# Nanobody edits against a carboxymuconolactone decarboxylase family protein

This site posed a problem of mixed chemistry: a binder had to cover small nonpolar side chains while accommodating the charged groups among them, on a surface of helices and their adjoining loops. The target was a carboxymuconolactone decarboxylase family protein from Hyphomicrobiales, possibly a single domain of it. All structures and binding outcomes here were predictions, with no experiment behind them.

Target sequence: MAIDLDRIPSTYLQDYHPEVGDSFKAMRQAIATGPLDYETCEYIVIASFAQAGFEEPLKIHVTRMLNRGTPIANVKHAVEVTLGATTPLFAVVRALRWIDEAVAENAKA

Starting nanobody: QVQLQESGGGLVQPGGSLRLSCAASGSTFDIYMMGWYRQAPGKQRELVAAITDGGFALYADSVKGRFTISRDNAKNTVYLQMNSLKPEDTAVYYCTAVLENRLRLYWGQGTQVTVSS

Structure prediction before any mutation:
Amino acid sequence: MAIDLDRIPSTYLQDYHPEVGDSFKAMRQAIATGPLDYETCEYIVIASFAQAGFEEPLKIHVTRMLNRGTPIANVKHAVEVTLGATTPLFAVVRALRWIDEAVAENAKA
Amino acid sequence: QVQLQESGGGLVQPGGSLRLSCAASGSTFDIYMMGWYRQAPGKQRELVAAITDGGFALYADSVKGRFTISRDNAKNTVYLQMNSLKPEDTAVYYCTAVLENRLRLYWGQGTQVTVSS
């Protein structure tokens, strides 16, 4: 139920095939050197996962943002922004519910 | 910050029902999610149910179909209707809240629920 940030797919790949897994992380780090700030990049990525229906990566990235203090409403709004463009109503609502689930599963004392 | 006050616990026979209530006060931020955890003797606390300010409810598998969570946003109050109670539901039930501004649980003091013949 709760997201284990130490057992995410990229970590599996680093353990299984380090050359590929390390290269994937290096590529992600290189992308982060661009002109958009961290939150802007993450809103784009979360909205893309919502459109594609990728529950696990959406919840991983949402949990990271919330742990950094990003308001829950902002993360939900990033998903909503794509409604009517490329993300249909059902996928937006599905992702909003996944965000609620991530909060319930990962909130800590 | 936020204070959570539970009520409605008690002793009930197997198959019986109880309704827990929890009122929140003292918060300077909107309360996004309210819910219930429980802790049985010798066990870790576990999520029982949670509900968002928009009415989306989540349940532990062990209580689905028997428990219903609901919320009155105007009163900042969450309710847990517990039906078909079993001895394994015996626990201290804690009200919880998650505020809009951060991923953190706030806890009430707990109310004892005992299901015994």
């Amino acid at each position: 139920m709760a997201i284990d940030l130490d057992r995410i797919p990229s970590t599996y790949l680093q353990d299984y095939h380090p050359e590929v897994g390390d290269s994937f992380k290096a590529m992600r780090q290189a992308i982060a050197t661009g002109p958009l700030d961290y939150e802007t990049c993450e809103y784009i990525v979360i909205a893309s996962f919502a459109q594609a229906g990728f529950e696990e990566p959406l919840k991983i990235h949402v949990t990271r943002m919330l742990n950094r203090g990003t308001p829950i409403a902002n993360v939900k709004h990033a998903v909503e922004v794509t409604l009517g463009a490329t993300t249909p109503l059902f996928a937006v609502v599905r992702a909003l519910r996944w965000i609620d689930e991530a909060v319930a599963e990962n909130a800590k004392a | 910050q936020v204070q959570l006050q539970e009520s409605g616990g008690g002793l009930v026979q197997p198959g019986g029902s109880l309704r827990l209530s929890c009122a929140a006060s003292g918060s300077t931020f909107d309360i996004y999610m309210m819910g219930w955890y429980r802790q049985a003797p010798g066990k870790q606390r576990e999520l029982v149910a949670a509900i968002t300010d928009g009415g989306f409810a989540l349940y532990a598998d062990s209580v689905k179909g028997r428990f219903t969570i609901s919320r009155d946003n105007a009163k900042n109050t969450v309710y847990l209707q517990m039906n078909s109670l079993k001895p394994e539901d015996t626990a201290v039930y804690y009200c919880t809240a998650v505020l809009e501004n951060r991923l953190r649980l706030y806890w009430g003091q707990g109310t004892q629920v005992t299901v015994s013949s």

Numbering ran sequentially along each chain rather than following an antibody scheme. In the starting model, the binder's CDR1 and CDR2 gathered around the target's helical Asp100. CDR3 reached from the target's Ile72 and Ala73 to its C-terminal tail. Each trial was compared with the parent sequence, meaning the best design up to that point.

## Trial 1: L58S

L58S in CDR2 gave a predicted loss. The binder's Leu58 had rested against the target's Glu101, and the serine variant could not be placed with confidence. Glutamate has a nonpolar stem beneath its charge, which serine was probably too short to cover.

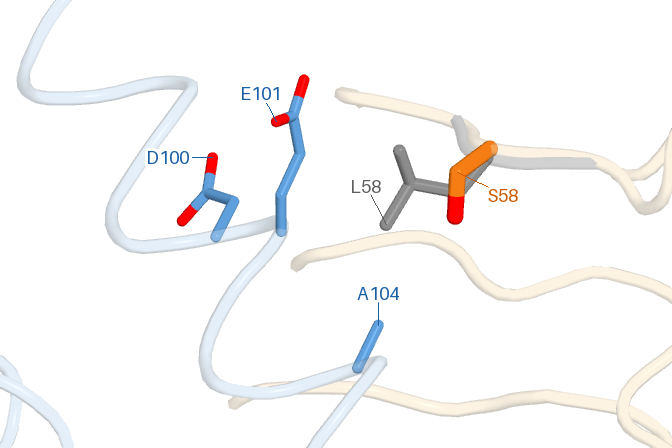
L58S near target Asp100, Glu101 and Ala104, with the designs superimposed, the old side chain gray, the new one orange and target residues blue. Here and below, any dashes link polar atoms that lie close in one sampled model; the discussion ignores those that don't recur across predictions.

## Trial 2: N101W

For N101W in CDR3, the predicted loss was large. The binder's Asn101 had only grazed the target's Gly69, so there was little direct contact to lose. No reliable complex emerged, and the bulky indole may have been hard to accommodate with the rest of the binder unchanged.

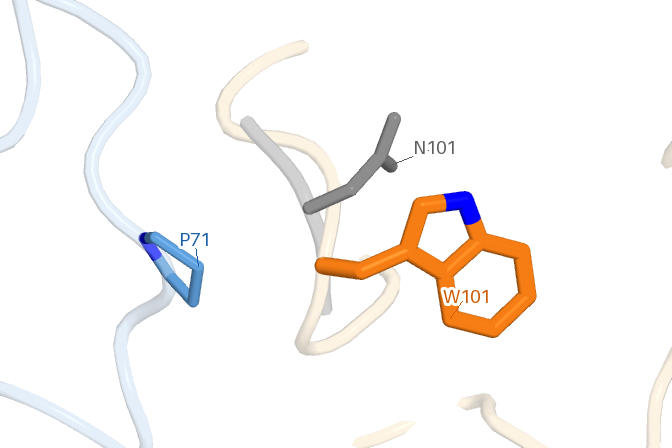
N101W beside target Pro71.

## Trial 3: M33F and E100L

Together, M33F in CDR1 and E100L in CDR3 were predicted to be very harmful. The binder's Met33 had lain across the target's Asp100, Val103 and Ala104. Its Glu100 had paired backbones with target Ile72, and had both touched Ala73 and hydrogen-bonded to that residue's backbone. The edits put a rigid ring in place of a flexible chain and removed a polar group, but the uncertain model could not show which mattered.

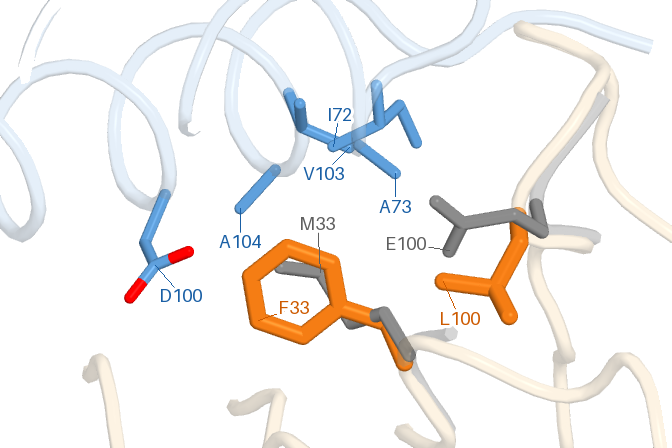
M33F and E100L with target Ile72, Ala73, Asp100, Val103 and Ala104.

## Trial 4: Y32F, F56R, L58F and L99H

Predicted binding was sharply reduced by Y32F, F56R, L58F and L99H, which spanned all three CDRs. The binder's Tyr32 had contacted target Ile72, Lys76 and Val103 and hydrogen-bonded to Asp100, a bond that phenylalanine's side chain cannot make. Binder Phe56 had covered target Arg97 and Asp100, so an arginine there risked repulsion from Arg97. Binder Leu58 had met target Glu101, while Leu99 had merely brushed target Ile72. The variant had no dependable placement, and no single edit could be blamed.

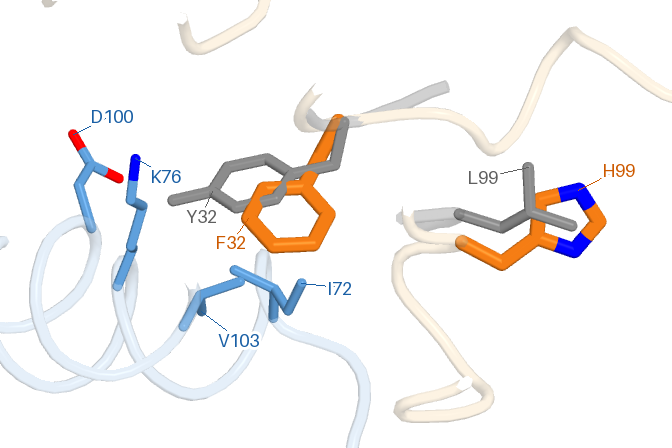
Y32F and L99H in superimposed designs, near target Ile72, Lys76, Asp100 and Val103.

## Trial 5: Y32N, T52W, E100W and L103Y

The combination of Y32N, T52W, E100W and L103Y was expected to reduce affinity greatly. It removed the binder's Tyr32 ring and put large aromatics at three positions already touching the target. Binder Thr52 had sat against target Asp100, Glu100 against Ala73, and Leu103 among Leu66, Val103, Asn106 and Ala107. Crowding was a plausible cause, though the binding arrangement was too uncertain to confirm it.

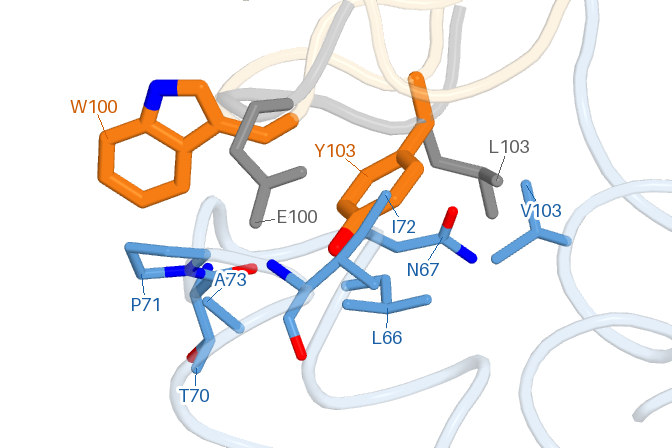
L103Y and E100W in superimposed designs, near target Leu66, Asn67, Ile72, Ala73 and Val103.

## Trial 6: M33L

M33L was predicted to be harmful. Leucine kept the nonpolar character of the binder's Met33, yet the complex was no longer confidently modelled. Methionine's unbranched chain may have followed the surface of target Asp100, Val103 and Ala104 in a way that neither leucine nor phenylalanine could.

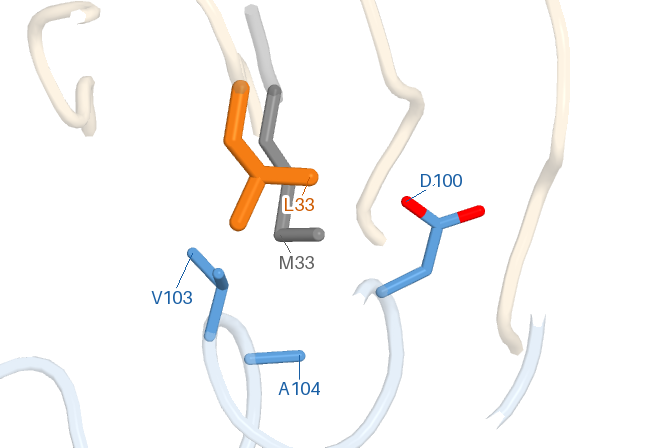
M33L facing target Asp100, Val103 and Ala104.

## Trial 7: L103R

With L103R in CDR3, predicted binding was reduced. The binder's Leu103 had occupied a largely nonpolar patch that included target Leu66, Val103 and Ala107. A long, charged side chain probably suited that patch poorly, although no trustworthy model showed where the arginine went.

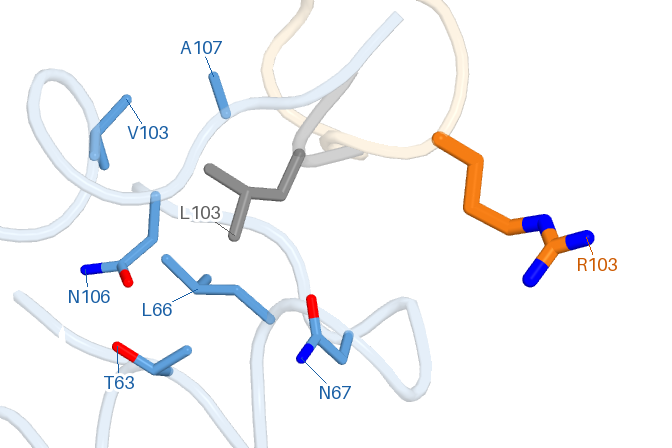
L103R in superimposed designs, near target Leu66, Asn67, Val103, Asn106 and Ala107.

## Trial 8: L105I

A predicted loss followed L105I in CDR3. The binder's Leu105 had lain along target Ala107 and Lys108, with a backbone hydrogen bond to Lys108. Isoleucine branches closer to the main chain and might have disturbed that pairing, but the new contacts could not be established.

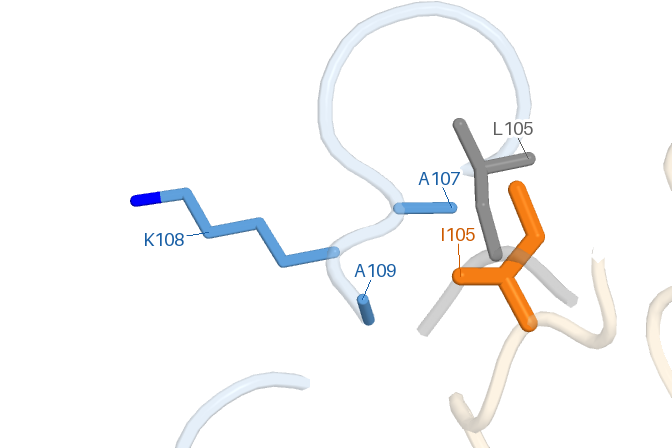
L105I beside target Ala107, Lys108 and Ala109.

## Trial 9: Y32I and L103T

Y32I with L103T was expected to reduce affinity. The first edit removed the binder's ring and hydroxyl from beside target Ile72 and Asp100, and the second shortened the side chain facing target Leu66 and Val103. The variant did not settle into a convincing complex, and the two effects could not be separated.

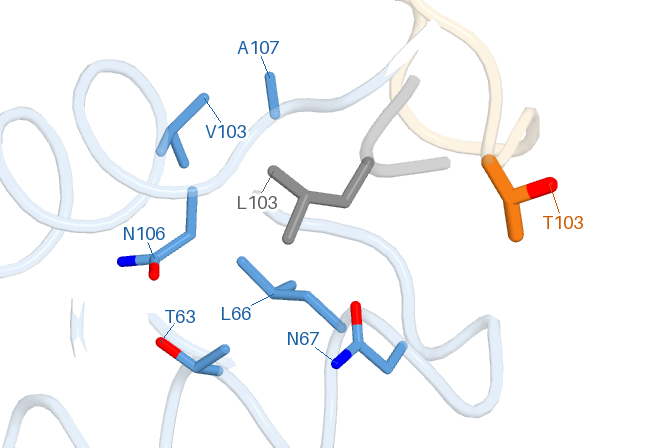
L103T in superimposed designs, near target Leu66, Asn67, Val103, Asn106 and Ala107.

## Trial 10: F56L

F56L in CDR2 brought a predicted loss. The binder's Phe56 had lain against target Arg97 and Asp100, whereas the leucine variant's position was uncertain. An aromatic face can interact favorably with arginine's flat, charged group, which may explain why hydrophobicity alone was not enough. The starting nanobody remained the parent sequence.

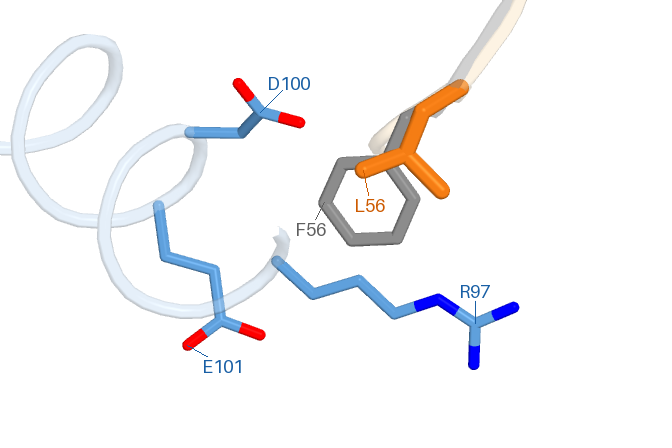
F56L facing target Arg97, Asp100 and Glu101.

## Trial 11: G54D, N101W and L103S

Predicted binding was improved by G54D, N101W and L103S, and this variant became the parent sequence. In CDR2, the binder's Gly54 had made no persistent contact, but Asp54 formed a salt bridge with target Arg97. Binder Trp101 rested on target Ala73. Binder Ser103 gave up the leucine's nonpolar patch to touch target Gly69 and hydrogen-bond to its backbone.

Other contacts shifted too. The binder's framework Tyr37 gained hydrogen bonds to the backbones of target Ala104 and Ala107, and leaned on Ala107. Binder Glu100 lost its side-chain bond to the target's Ala73 backbone, and binder Leu105 lost its backbone bond to target Lys108.

N101W alone had been predicted to be very harmful, so its effect evidently depended on the accompanying edits. The smaller Ser103 may have let CDR3 rearrange, or the salt bridge may have steadied the complex. Neither idea was tested alone.

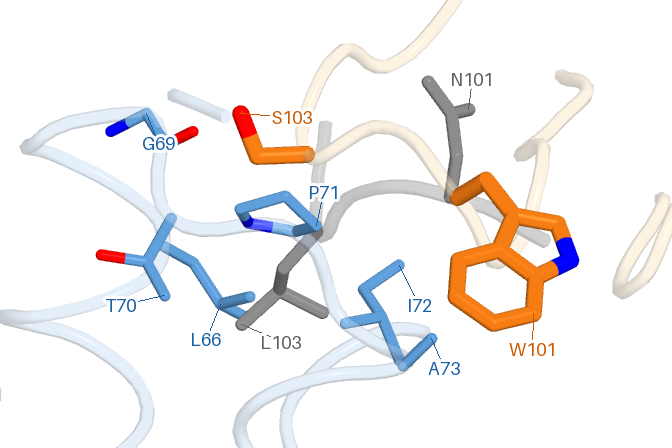
L103S and N101W in superimposed designs, near target Leu66, Gly69, Pro71, Ile72 and Ala73.

## Trial 12: T52V, F56W, E100L and R104H

T52V, F56W, E100L and R104H produced a predicted gain and were all carried forward. The binder's Val52 kept threonine's contact with target Asp100. Binder Trp56 still covered target Arg97 and Asp100 and now reached Glu101, consistent with a preference for a broad aromatic face. Neither arginine nor histidine at binder position 104 made a lasting contact.

In the parent sequence, binder Glu100 had by now formed a salt bridge with target Lys76. Leu100 gave that up but retained the packing and backbone hydrogen bonds with target Ile72 and Ala73. The charge was therefore dispensable in this setting, although no edit could be credited individually.

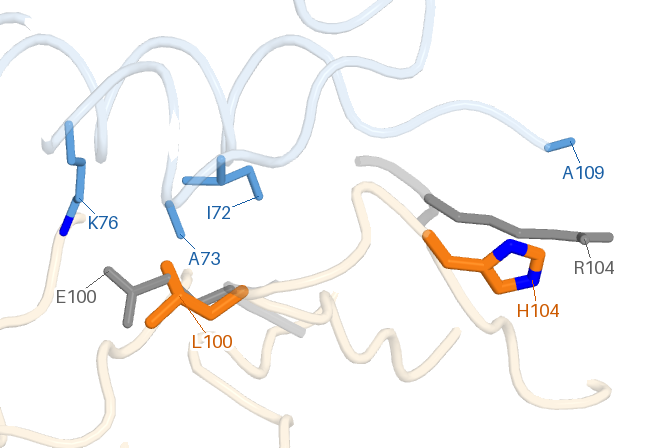
E100L and R104H with target Ile72, Ala73, Lys76 and Ala109.

## Trial 13: T28V

T28V in CDR1 was predicted to be helpful and was kept. Neither residue at this binder position touched the target consistently, so direct contacts did not explain the result. Elsewhere, binder Arg102 gained a backbone hydrogen bond with target Ile72, binder Ser103 came against target Leu66, and binder Leu105 left target Ala107.

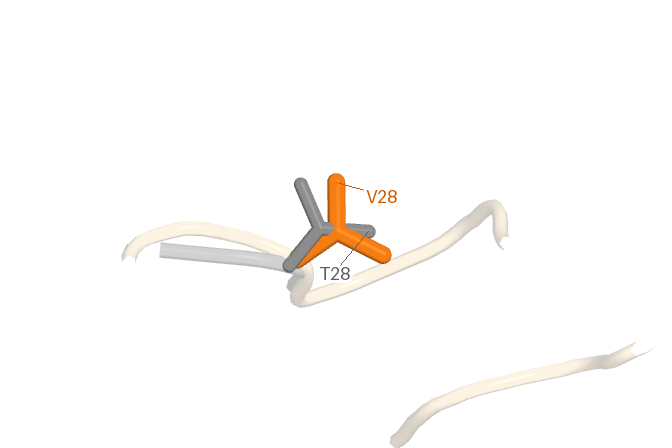
T28V, with no target residue near enough to draw.

## Trial 14: M33V

M33V caused a large predicted loss, and the binder kept Met33. Methionine had still spanned target Asp100, Val103 and Ala104, while the valine variant had no reliable placement. Valine is both shorter and branched, which again suggested that this surface needed methionine's reach and flexibility.

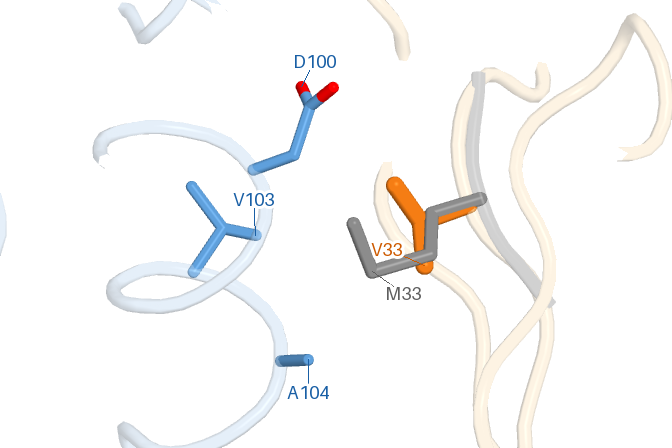
M33V in superimposed designs, facing target Asp100, Val103 and Ala104.

## Trial 15: F29D and R102K

F29D in CDR1 with R102K in CDR3 was expected to enhance affinity, and both entered the parent sequence. Binder position 29 had no regular target contact before or after. Binder Lys102 preserved arginine's backbone hydrogen bond with target Ile72. The unchanged contacts left the gain unexplained.

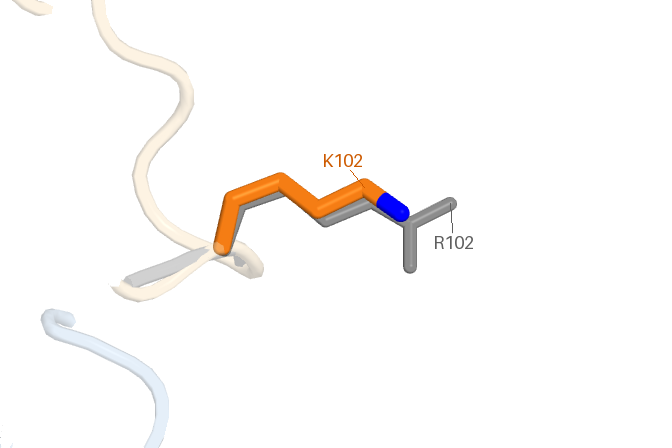
R102K, with no target residue near enough to draw.

## Trial 16: H104L

A predicted gain came from H104L in CDR3, which was retained. The binder's His104 had by then come to touch target Ala109, whereas Leu104 lay against Lys108, whose long hydrocarbon stem plausibly suited leucine. Binder Val98 also moved from target Val103 to Ile72, and binder Tyr37 lost its bond to the target's Ala107 backbone.

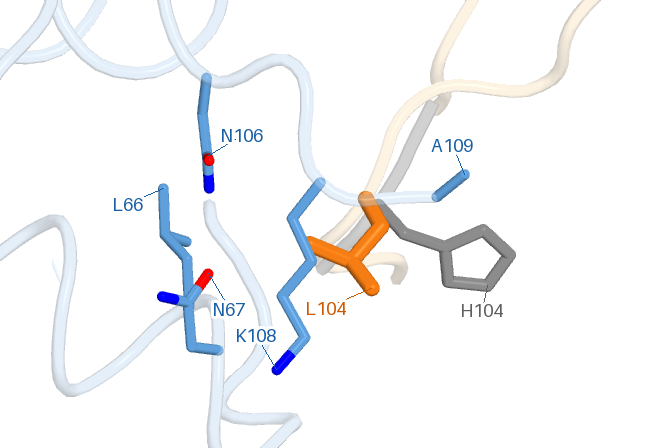
H104L near target Leu66, Asn67, Asn106, Lys108 and Ala109.

## The resulting design

Trial 16 gave the best design overall, with a confidently modelled interface and far better predicted binding than the start. It carried T28V, F29D, T52V, G54D, F56W, E100L, N101W, R102K, L103S and R104L.

Final nanobody: QVQLQESGGGLVQPGGSLRLSCAASGSVDDIYMMGWYRQAPGKQRELVAAIVDDGWALYADSVKGRFTISRDNAKNTVYLQMNSLKPEDTAVYYCTAVLLWKSLLYWGQGTQVTVSS

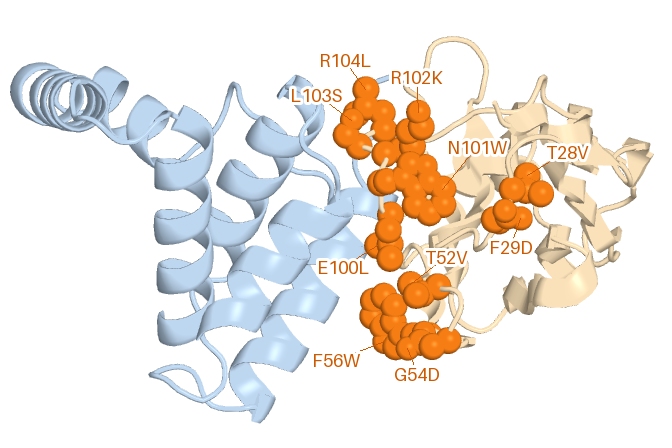
The whole final complex, with the target pale blue, the binder pale orange and side chains that differ from the start as orange spheres.

## What the predictions favored

Along the target helix from Arg97 to Ala104, the predictions favored flexible methionine at binder position 33, an aromatic ring at 56 and leucine at 58. Single edits supported each of these preferences. The best model also had binder Tyr32 hydrogen-bonded to target Asp100, a compact Val52 against that same residue, and an acidic Asp54 opposite target Arg97. Those assignments rested on contacts and grouped edits.

Around target Leu66 to Ala73, the favored arrangement paired backbones through binder positions 100 and 102, with nonpolar Val98 and Leu100 on target Ile72. A small, polar Ser103 bonded to the target's Leu66 backbone. Binder Trp101 was accepted only alongside other edits and had no persistent contact in the final model.

Toward the target's C-terminus, the predictions favored binder Leu104 against Lys108. The binder's framework also contributed, with Tyr37 bonding to exposed target backbone, Leu47 covering target Ala104 and Glu105, and Trp107 meeting target Ala107.

The edits to avoid, in the backgrounds tested, were branched replacements for binder Met33, serine at 58, leucine at 56, arginine at 103, isoleucine at 105 and tryptophan at 101 on its own. Every combination that replaced binder Tyr32 was also predicted to be harmful.